The target is an anti-sigma factor antagonist from Chloracidobacterium, or possibly one domain of it: MTITERTKDGIAILELQGSILLGNGDTLLREHVSRLLAQGSRGVVFNLAGVPYVDSSGLGEIVRAMTSIKRAGGRLKLASPSRRLVDILNITKLSSILETYDTEEAAVASFQAAS

The starting binder is a nanobody (VHH): DVQLQASGGGSVQAGGSLRLSCVASQNIGRFLALGWYRQVPGSQRERVALILGDLPLYAGSVEGRFTISRDNAKNSIYLQMNNLKPEDSAVYYCRALSLGSYWGQGTQVTVSS

Predicted starting complex, target first:
């Protein structure tokens, strides 16, 4: 898994590429989130368009990131999740704490609409 | 098919402890999520605790009192329940989630004041 950092309209974007599978992306994602929070970022989007599959470790890392960002007073939003990931979030009842959007653009715009 | 066998329920006074166990018929390392849910009559099953990879996640009402764990060698997941309260009384269900969702048989926990 690879991660590209971008900024759009004051929102930090982590573009994830590849499958979030056992043990290979967890440290990398944590390091990126830690750095964004240390820099003062509070609006964060994970762009999941390049992520076809997520295992238990990957899902745990997404929830860990959401918890860390929320504790710092921010919000994490997910963009372009696979249909399978959306189904998993619904079945586990994690959809109530993880906001998803069809596109990165919609996710970024949602921070502005919240006033 | 995955079969889950839950056990360890019972009656206990408030402030007491119980340990729930759930044994799977297959390797639990393959599941996306493992956890415990509970249900009181007339309500939907509510999430109590999940393991997502190495991350435990707890409902706010049990955080600090309950601990979820797993033992891959025994194909088992556990829920250690400490400082039990009457509102913790429910039927507890273990769950394993992959492409399908598998539930154990319920085990009753009754906490008397």

The site is mostly helical. On the target, it includes hydrophobic Leu59, Val63, Ile88, Ile91, Leu94 and Ile97, small or polar Ser56, Gly60, Thr67, Thr92 and Ser96, and charged Asp55, Arg64, Arg84 and Lys93. Numbering is sequential along each chain rather than by an antibody scheme.

All structures and binding effects here are computed, not measured. Each nanobody mutant is compared with the reference, the best design so far. The first reference is the starting sequence, which has no reliable modelled position on the target.

## Mutant 1: R95K

With R95K in CDR3, computed binding goes up. The nanobody now takes a defined pose, with Lys95 hydrogen-bonding to the backbone of target Ile91. Lysine keeps the positive charge on a smaller tip, which may fit better, though there are no earlier contacts to compare. This mutant becomes the reference.

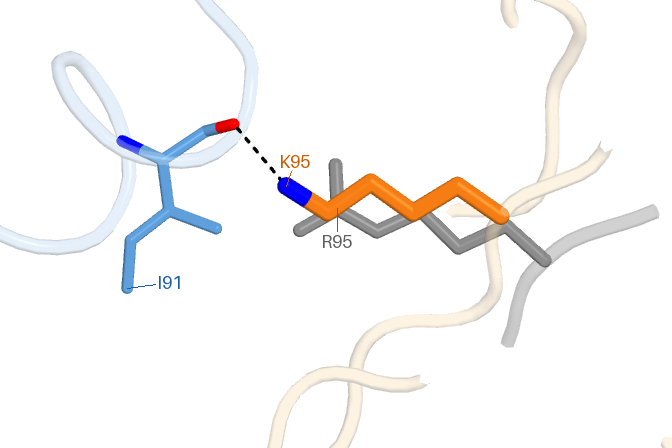
R95K beside target Ile91, with the old side chain gray, the new one orange and target residues blue. Only one of the repeated predictions is pictured each time, with dashes for its possible hydrogen bonds; the text counts only contacts that most of the models share.

## Mutant 2: L50K

L50K, in CDR2, makes predicted binding much weaker. Leu50 rests against target Leu94, whereas the lysine mutant cannot be placed with confidence. A charge is probably costly at this hydrophobic contact, and Leu50 stays.

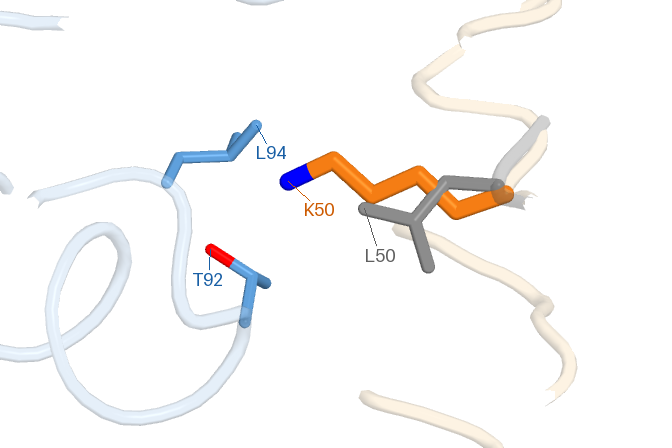
L50K laid onto the reference pose, near target Thr92 and Leu94.

## Mutant 3: L55Y

The CDR2 mutation L55Y is computed to be favorable. Tyrosine preserves leucine's packing against target Gly60, Val63 and Arg64, and adds a hydrogen bond to target Thr67. A flat ring suits the surface over a helical glycine, which has no side chain in the way.

Binder Gly53 and Ser98 also gain backbone hydrogen bonds, to target Ser56 and Arg84 respectively, although binder Asp54 approaches the like charge of target Glu61. Tyr55 is carried forward.

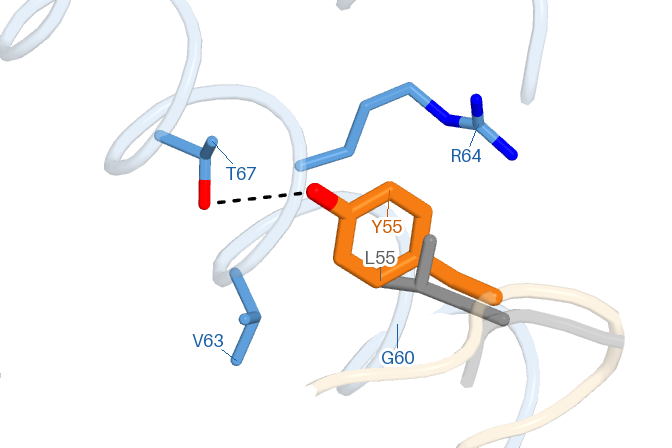
L55Y with target Gly60, Val63, Arg64 and Thr67.

## Mutant 4: L32N and Y55F

Computed binding goes down when L32N in CDR1 is paired with Y55F. Leu32 packs against target Asp55, Ser56 and Ile88, but Asn32 only grazes Ser56. Phe55, lacking the hydroxyl, loses the bond to target Thr67 as well as contact with Gly60. CDR3 also loses hydrogen bonds to target Ile91 and Arg84. Either mutation could be responsible, and neither is kept.

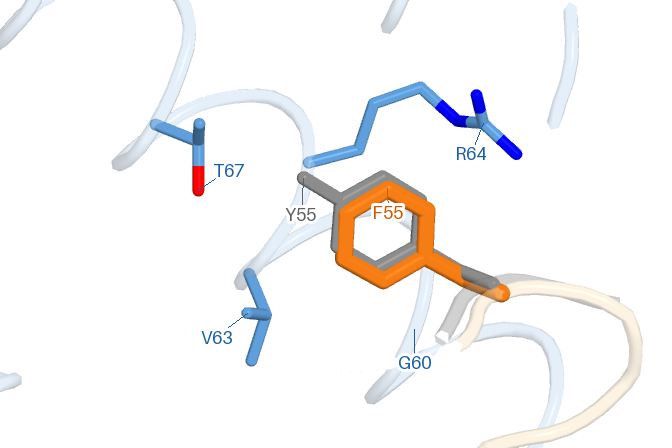
Y55F with target Gly60, Val63, Arg64 and Thr67.

## Mutant 5: S98A

S98A, in CDR3, leaves predicted binding essentially unchanged. Ser98 has a backbone hydrogen bond to target Arg84, while Ala98 makes no lasting contact, so that bond seems to contribute little. The reference keeps its serine.

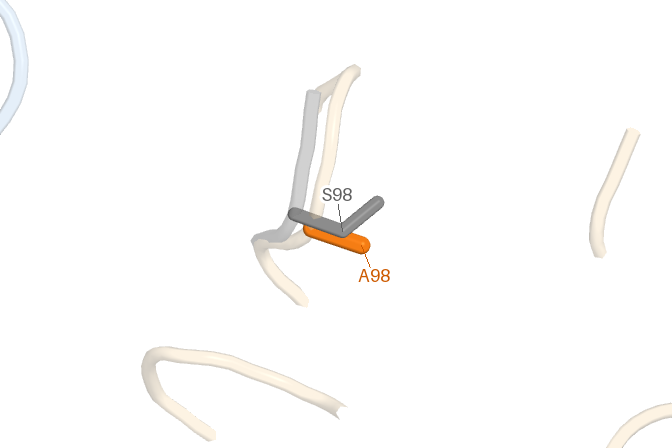
S98A, with no target residue close enough to be drawn.

## Mutant 6: A33V and S98G

Predicted binding is stronger with A33V in CDR1 and S98G together. Ala33 hardly reaches target Thr92, and the larger valine packs against it, plausibly filling a gap. Gly98 retains the backbone bond to target Arg84.

Binder Asp54 loses both its unfavorable approach to target Glu61 and a salt bridge with Arg64, and Lys95 loses its bond to target Ile91. The gain cannot be assigned to one mutation, and both enter the reference.

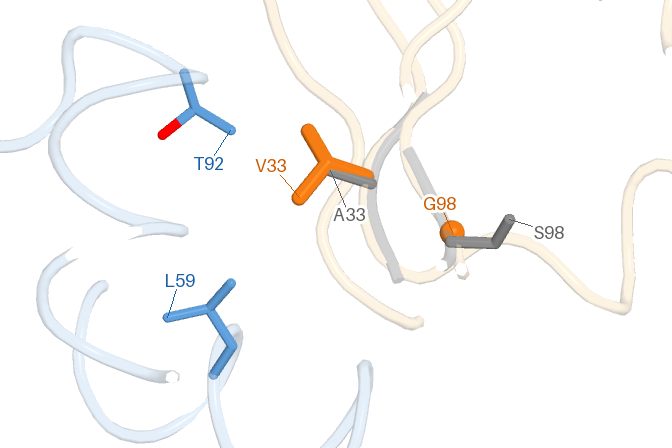
A33V and S98G, with target Leu59 and Thr92.

## Mutant 7: L52M

Computed binding holds about steady with L52M in CDR2. Leu52 covers target Leu59, Gly60 and Val63. Methionine keeps Leu59 and Val63, while nearby binder Leu57 loses touch with target Ile97. A flexible hydrophobic chain of similar size appears adequate but offers no advantage, so Leu52 remains.

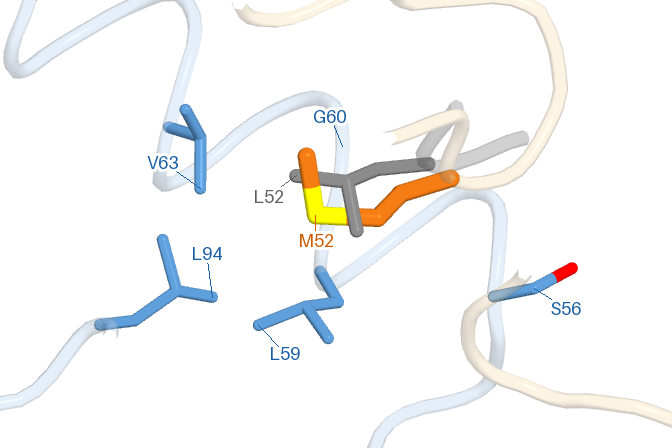
L52M with target Ser56, Leu59, Gly60, Val63 and Leu94.

## Mutant 8: Y55G

Y55G is computed to be strongly unfavorable. Glycine has no steady contact with the target, giving up both the packing on Gly60, Val63 and Arg64 and the bond to Thr67. Because it is made alone, this mutation is good evidence that the side chain at 55 anchors the modelled interface. Tyr55 stays.

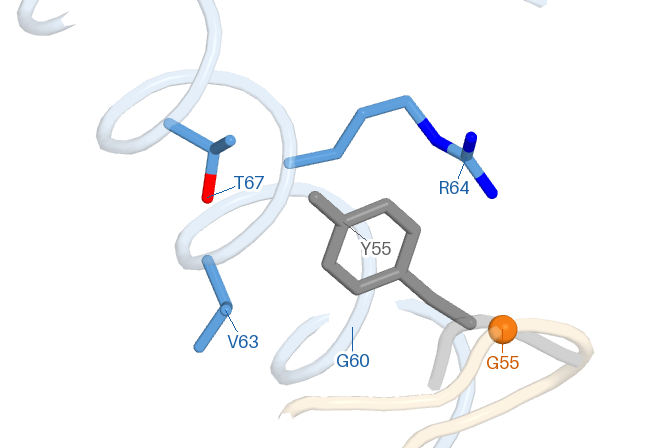
Y55G with target Gly60, Val63, Arg64 and Thr67.

## Mutant 9: L50E and G98Y

Combining L50E with G98Y sends computed binding sharply down. Glu50 abandons target Leu94, and Tyr98 trades the backbone bond to target Arg84 for a glancing contact with Ile91. Framework residue Tyr37 also loses its packing and hydrogen bond at target Thr92. Alongside L50K, this suggests that position 50 dislikes either charge, though Tyr98 may share the blame. Both mutations are dropped.

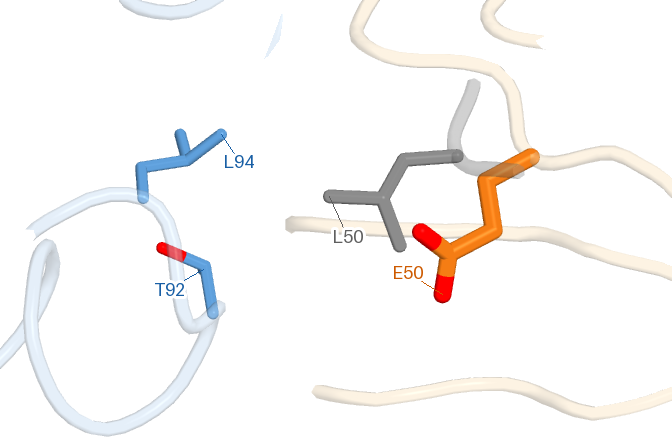
L50E near target Thr92 and Leu94.

## Mutant 10: G53N and G98D

With G53N in CDR2 and G98D, predicted binding is far weaker. Asn53 packs against target Ser56 but loses glycine's backbone-to-backbone hydrogen bond with it, and binder Tyr55 slips off target Gly60. An added side chain may hold the loop away from the helix. Asp98 only brushes target Arg84, despite their opposite charges. The two effects cannot be separated, and both glycines are retained.

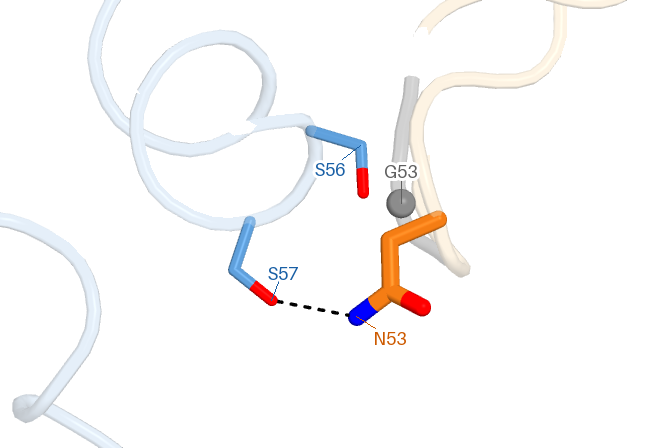
G53N beside target Ser56 and Ser57.

## Mutant 11: Y55Q and S101E

The pair of Y55Q and S101E, the latter in CDR3, is computed to be very unfavorable. Gln55 still lies against target Gly60, Val63 and Arg64, but hydrogen-bonds to Arg64 instead of Thr67. Position 101 only skims target Ile91 before and after, and binder Leu97 loses target Ile88. A flexible amide may be a poor substitute for the ring, or the new charge may hurt. The reference stands.

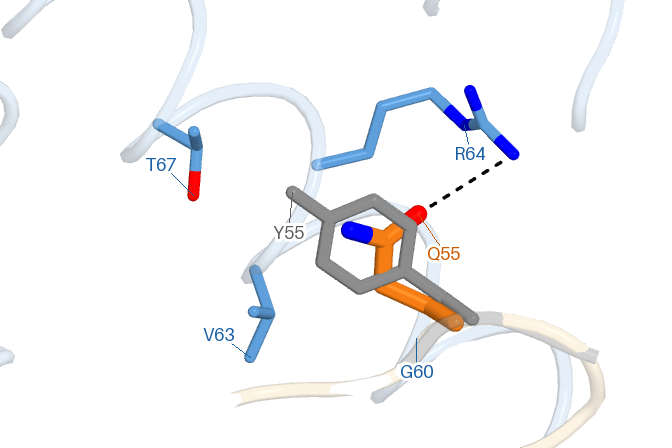
Y55Q with target Gly60, Val63, Arg64 and Thr67.

## Mutant 12: F31L and Y55H

Computed binding goes down steeply with F31L in CDR1 plus Y55H. Either residue at 31 makes only marginal contact with target Ser56. His55 keeps the packing on target Gly60, Val63 and Arg64 but not the bond to Thr67, perhaps because its ring is smaller and more polar. These modest contact changes do not fully explain so large a drop. Neither mutation is kept.

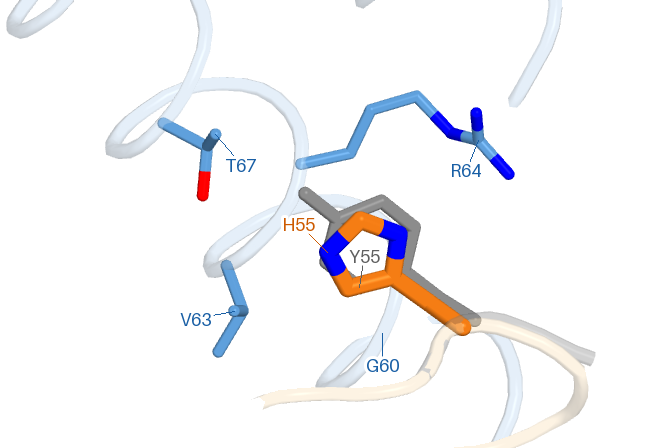
Y55H with target Gly60, Val63, Arg64 and Thr67.

## Mutant 13: L32N and L57F

Predicted binding is weaker for L32N combined with L57F in CDR2. Asn32 again loses leucine's packing, including that on target Ile88. Phe57 adds target Met66 and Leu94 to leucine's contacts with Val63 and Ile97, yet binder Tyr55 loses its bond to target Thr67. The extra bulk may disturb that neighbor, or Asn32 may cause the loss. Both leucines stay.

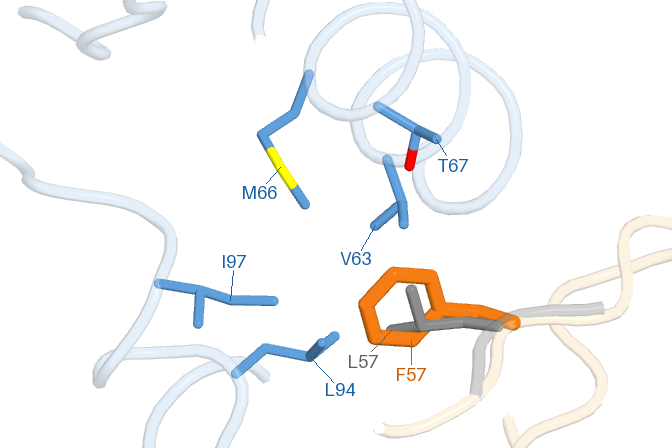
L57F with target Val63, Met66, Thr67, Leu94 and Ile97.

## Mutant 14: L32I and L97V

Together, L32I and the CDR3 mutation L97V raise computed binding. Ile32 gives up target Asp55 but keeps Ser56 and Ile88, preserving the hydrophobic contact that asparagine loses. Val97 packs on target Thr92, where Leu97 lay against Ile88 and Ile91, and binder Lys95 regains its bond to the Ile91 backbone. These beta-branched side chains may seat the loops better, though their separate contributions are unknown. This mutant becomes the reference.

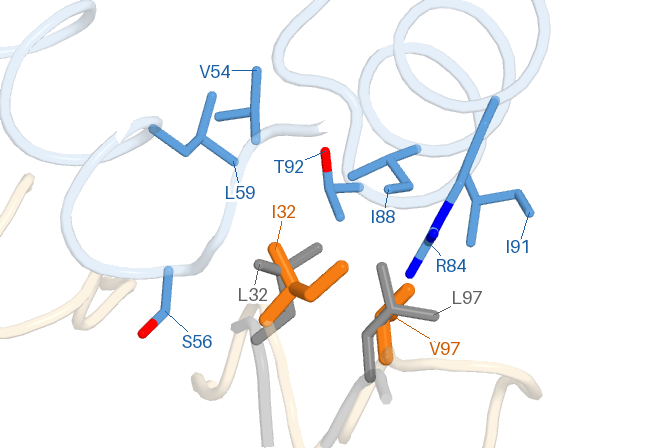
L32I and L97V, with target residues including Ser56, Ile88, Ile91 and Thr92.

## Mutant 15: L52Y and Y55N

L52Y with Y55N gives much weaker predicted binding. Tyr52 leaves target Gly60 and reaches Leu94, while binder Leu50 loses that same leucine, which hints at crowding. The short Asn55 touches target Gly60 and bonds to Arg64 but misses Val63 and Thr67. Framework Arg47 also loses its hydrogen bond to target Ser96. Neither mutation is carried forward.

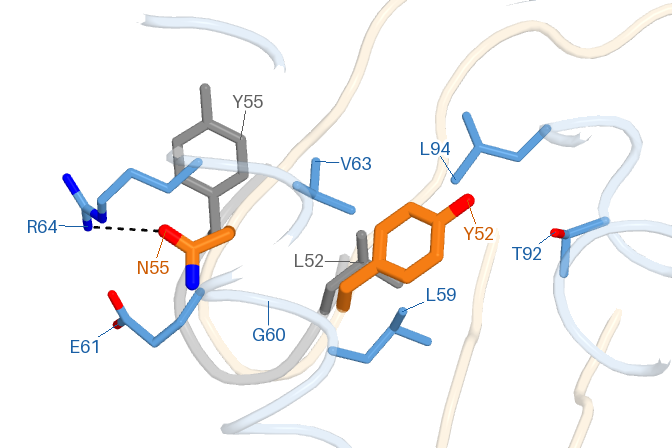
L52Y and Y55N, with target residues including Leu59, Gly60, Val63, Arg64 and Leu94.

## Mutant 16: L99F

L99F, in CDR3, is computed to be roughly neutral. Leucine and phenylalanine each make only slight contact with target Arg84, so this position probably lies at the rim, where a larger ring has little to cover. Leu99 remains.

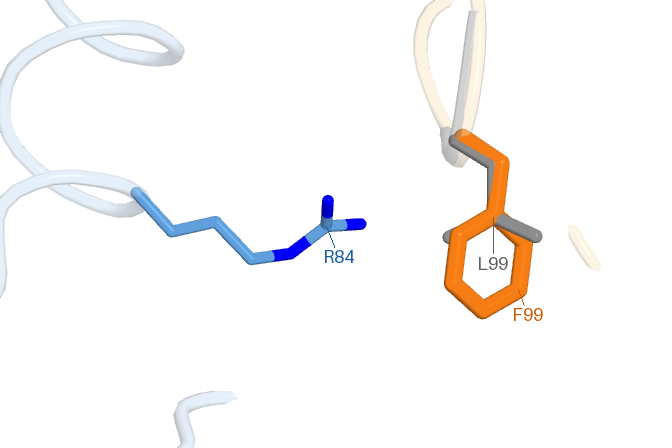
L99F near target Arg84.

## Mutant 17: L52G and Y55L

Computed binding falls a long way with L52G and Y55L, and the nanobody no longer has a dependable pose. Glycine removes the side chain covering target Leu59, Gly60 and Val63, while leucine cannot hydrogen-bond to target Thr67. Earlier designs held a pose with Leu55, so Gly52 probably contributes, though it is not tested alone. The reference is unchanged.

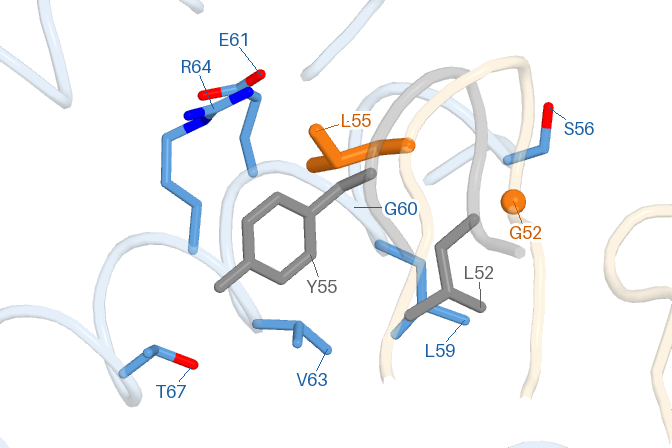
L52G and Y55L, with target residues including Leu59, Gly60, Val63, Arg64 and Thr67.

## What this target wants from a binder

The best design overall is mutant 14, carrying L32I, A33V, L55Y, R95K, L97V and S98G. Its predicted binding is far stronger than that of the start, and its interface is modelled with confidence.

Its sequence is: DVQLQASGGGSVQAGGSLRLSCVASQNIGRFIVLGWYRQVPGSQRERVALILGDYPLYAGSVEGRFTISRDNAKNSIYLQMNNLKPEDSAVYYCKAVGLGSYWGQGTQVTVSS

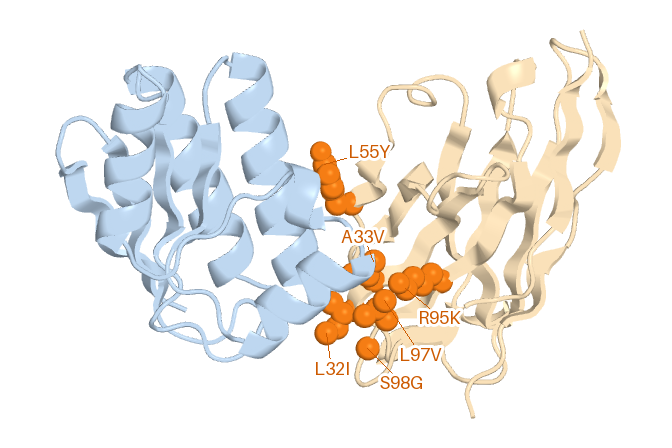
The final complex, with the target pale blue, the binder pale orange and the side chains that differ from the start as orange spheres.

The predictions favor a largely hydrophobic CDR2. Tyr55 spans target Gly60, Val63 and Arg64 and bonds to Thr67, and no replacement tried does as well. Binder Leu50, Leu52 and Leu57 cover target Leu94, Leu59, Val63 and Ile97, with methionine tolerated at 52. Binder Gly53 bonds to the backbone of target Ser56.

In the other loops, the predictions favor compact, branched side chains: Ile32 against target Ile88, and Val33 and Val97 against target Thr92. Binder Tyr37, Arg47 and Lys95 add hydrogen bonds to the backbone of target Thr92, Lys93 and Ile91, respectively. Position 98 accepts small residues, and 99 takes leucine or phenylalanine.

The clearest things to avoid, by these predictions, are lysine at 50 and removal of the side chain at 55. Glutamate at 50, asparagine at 32 or 53, glycine or tyrosine at 52, phenylalanine at 57, and tyrosine or aspartate at 98 also accompany weaker computed binding, but only in double mutants, so those warnings are less certain.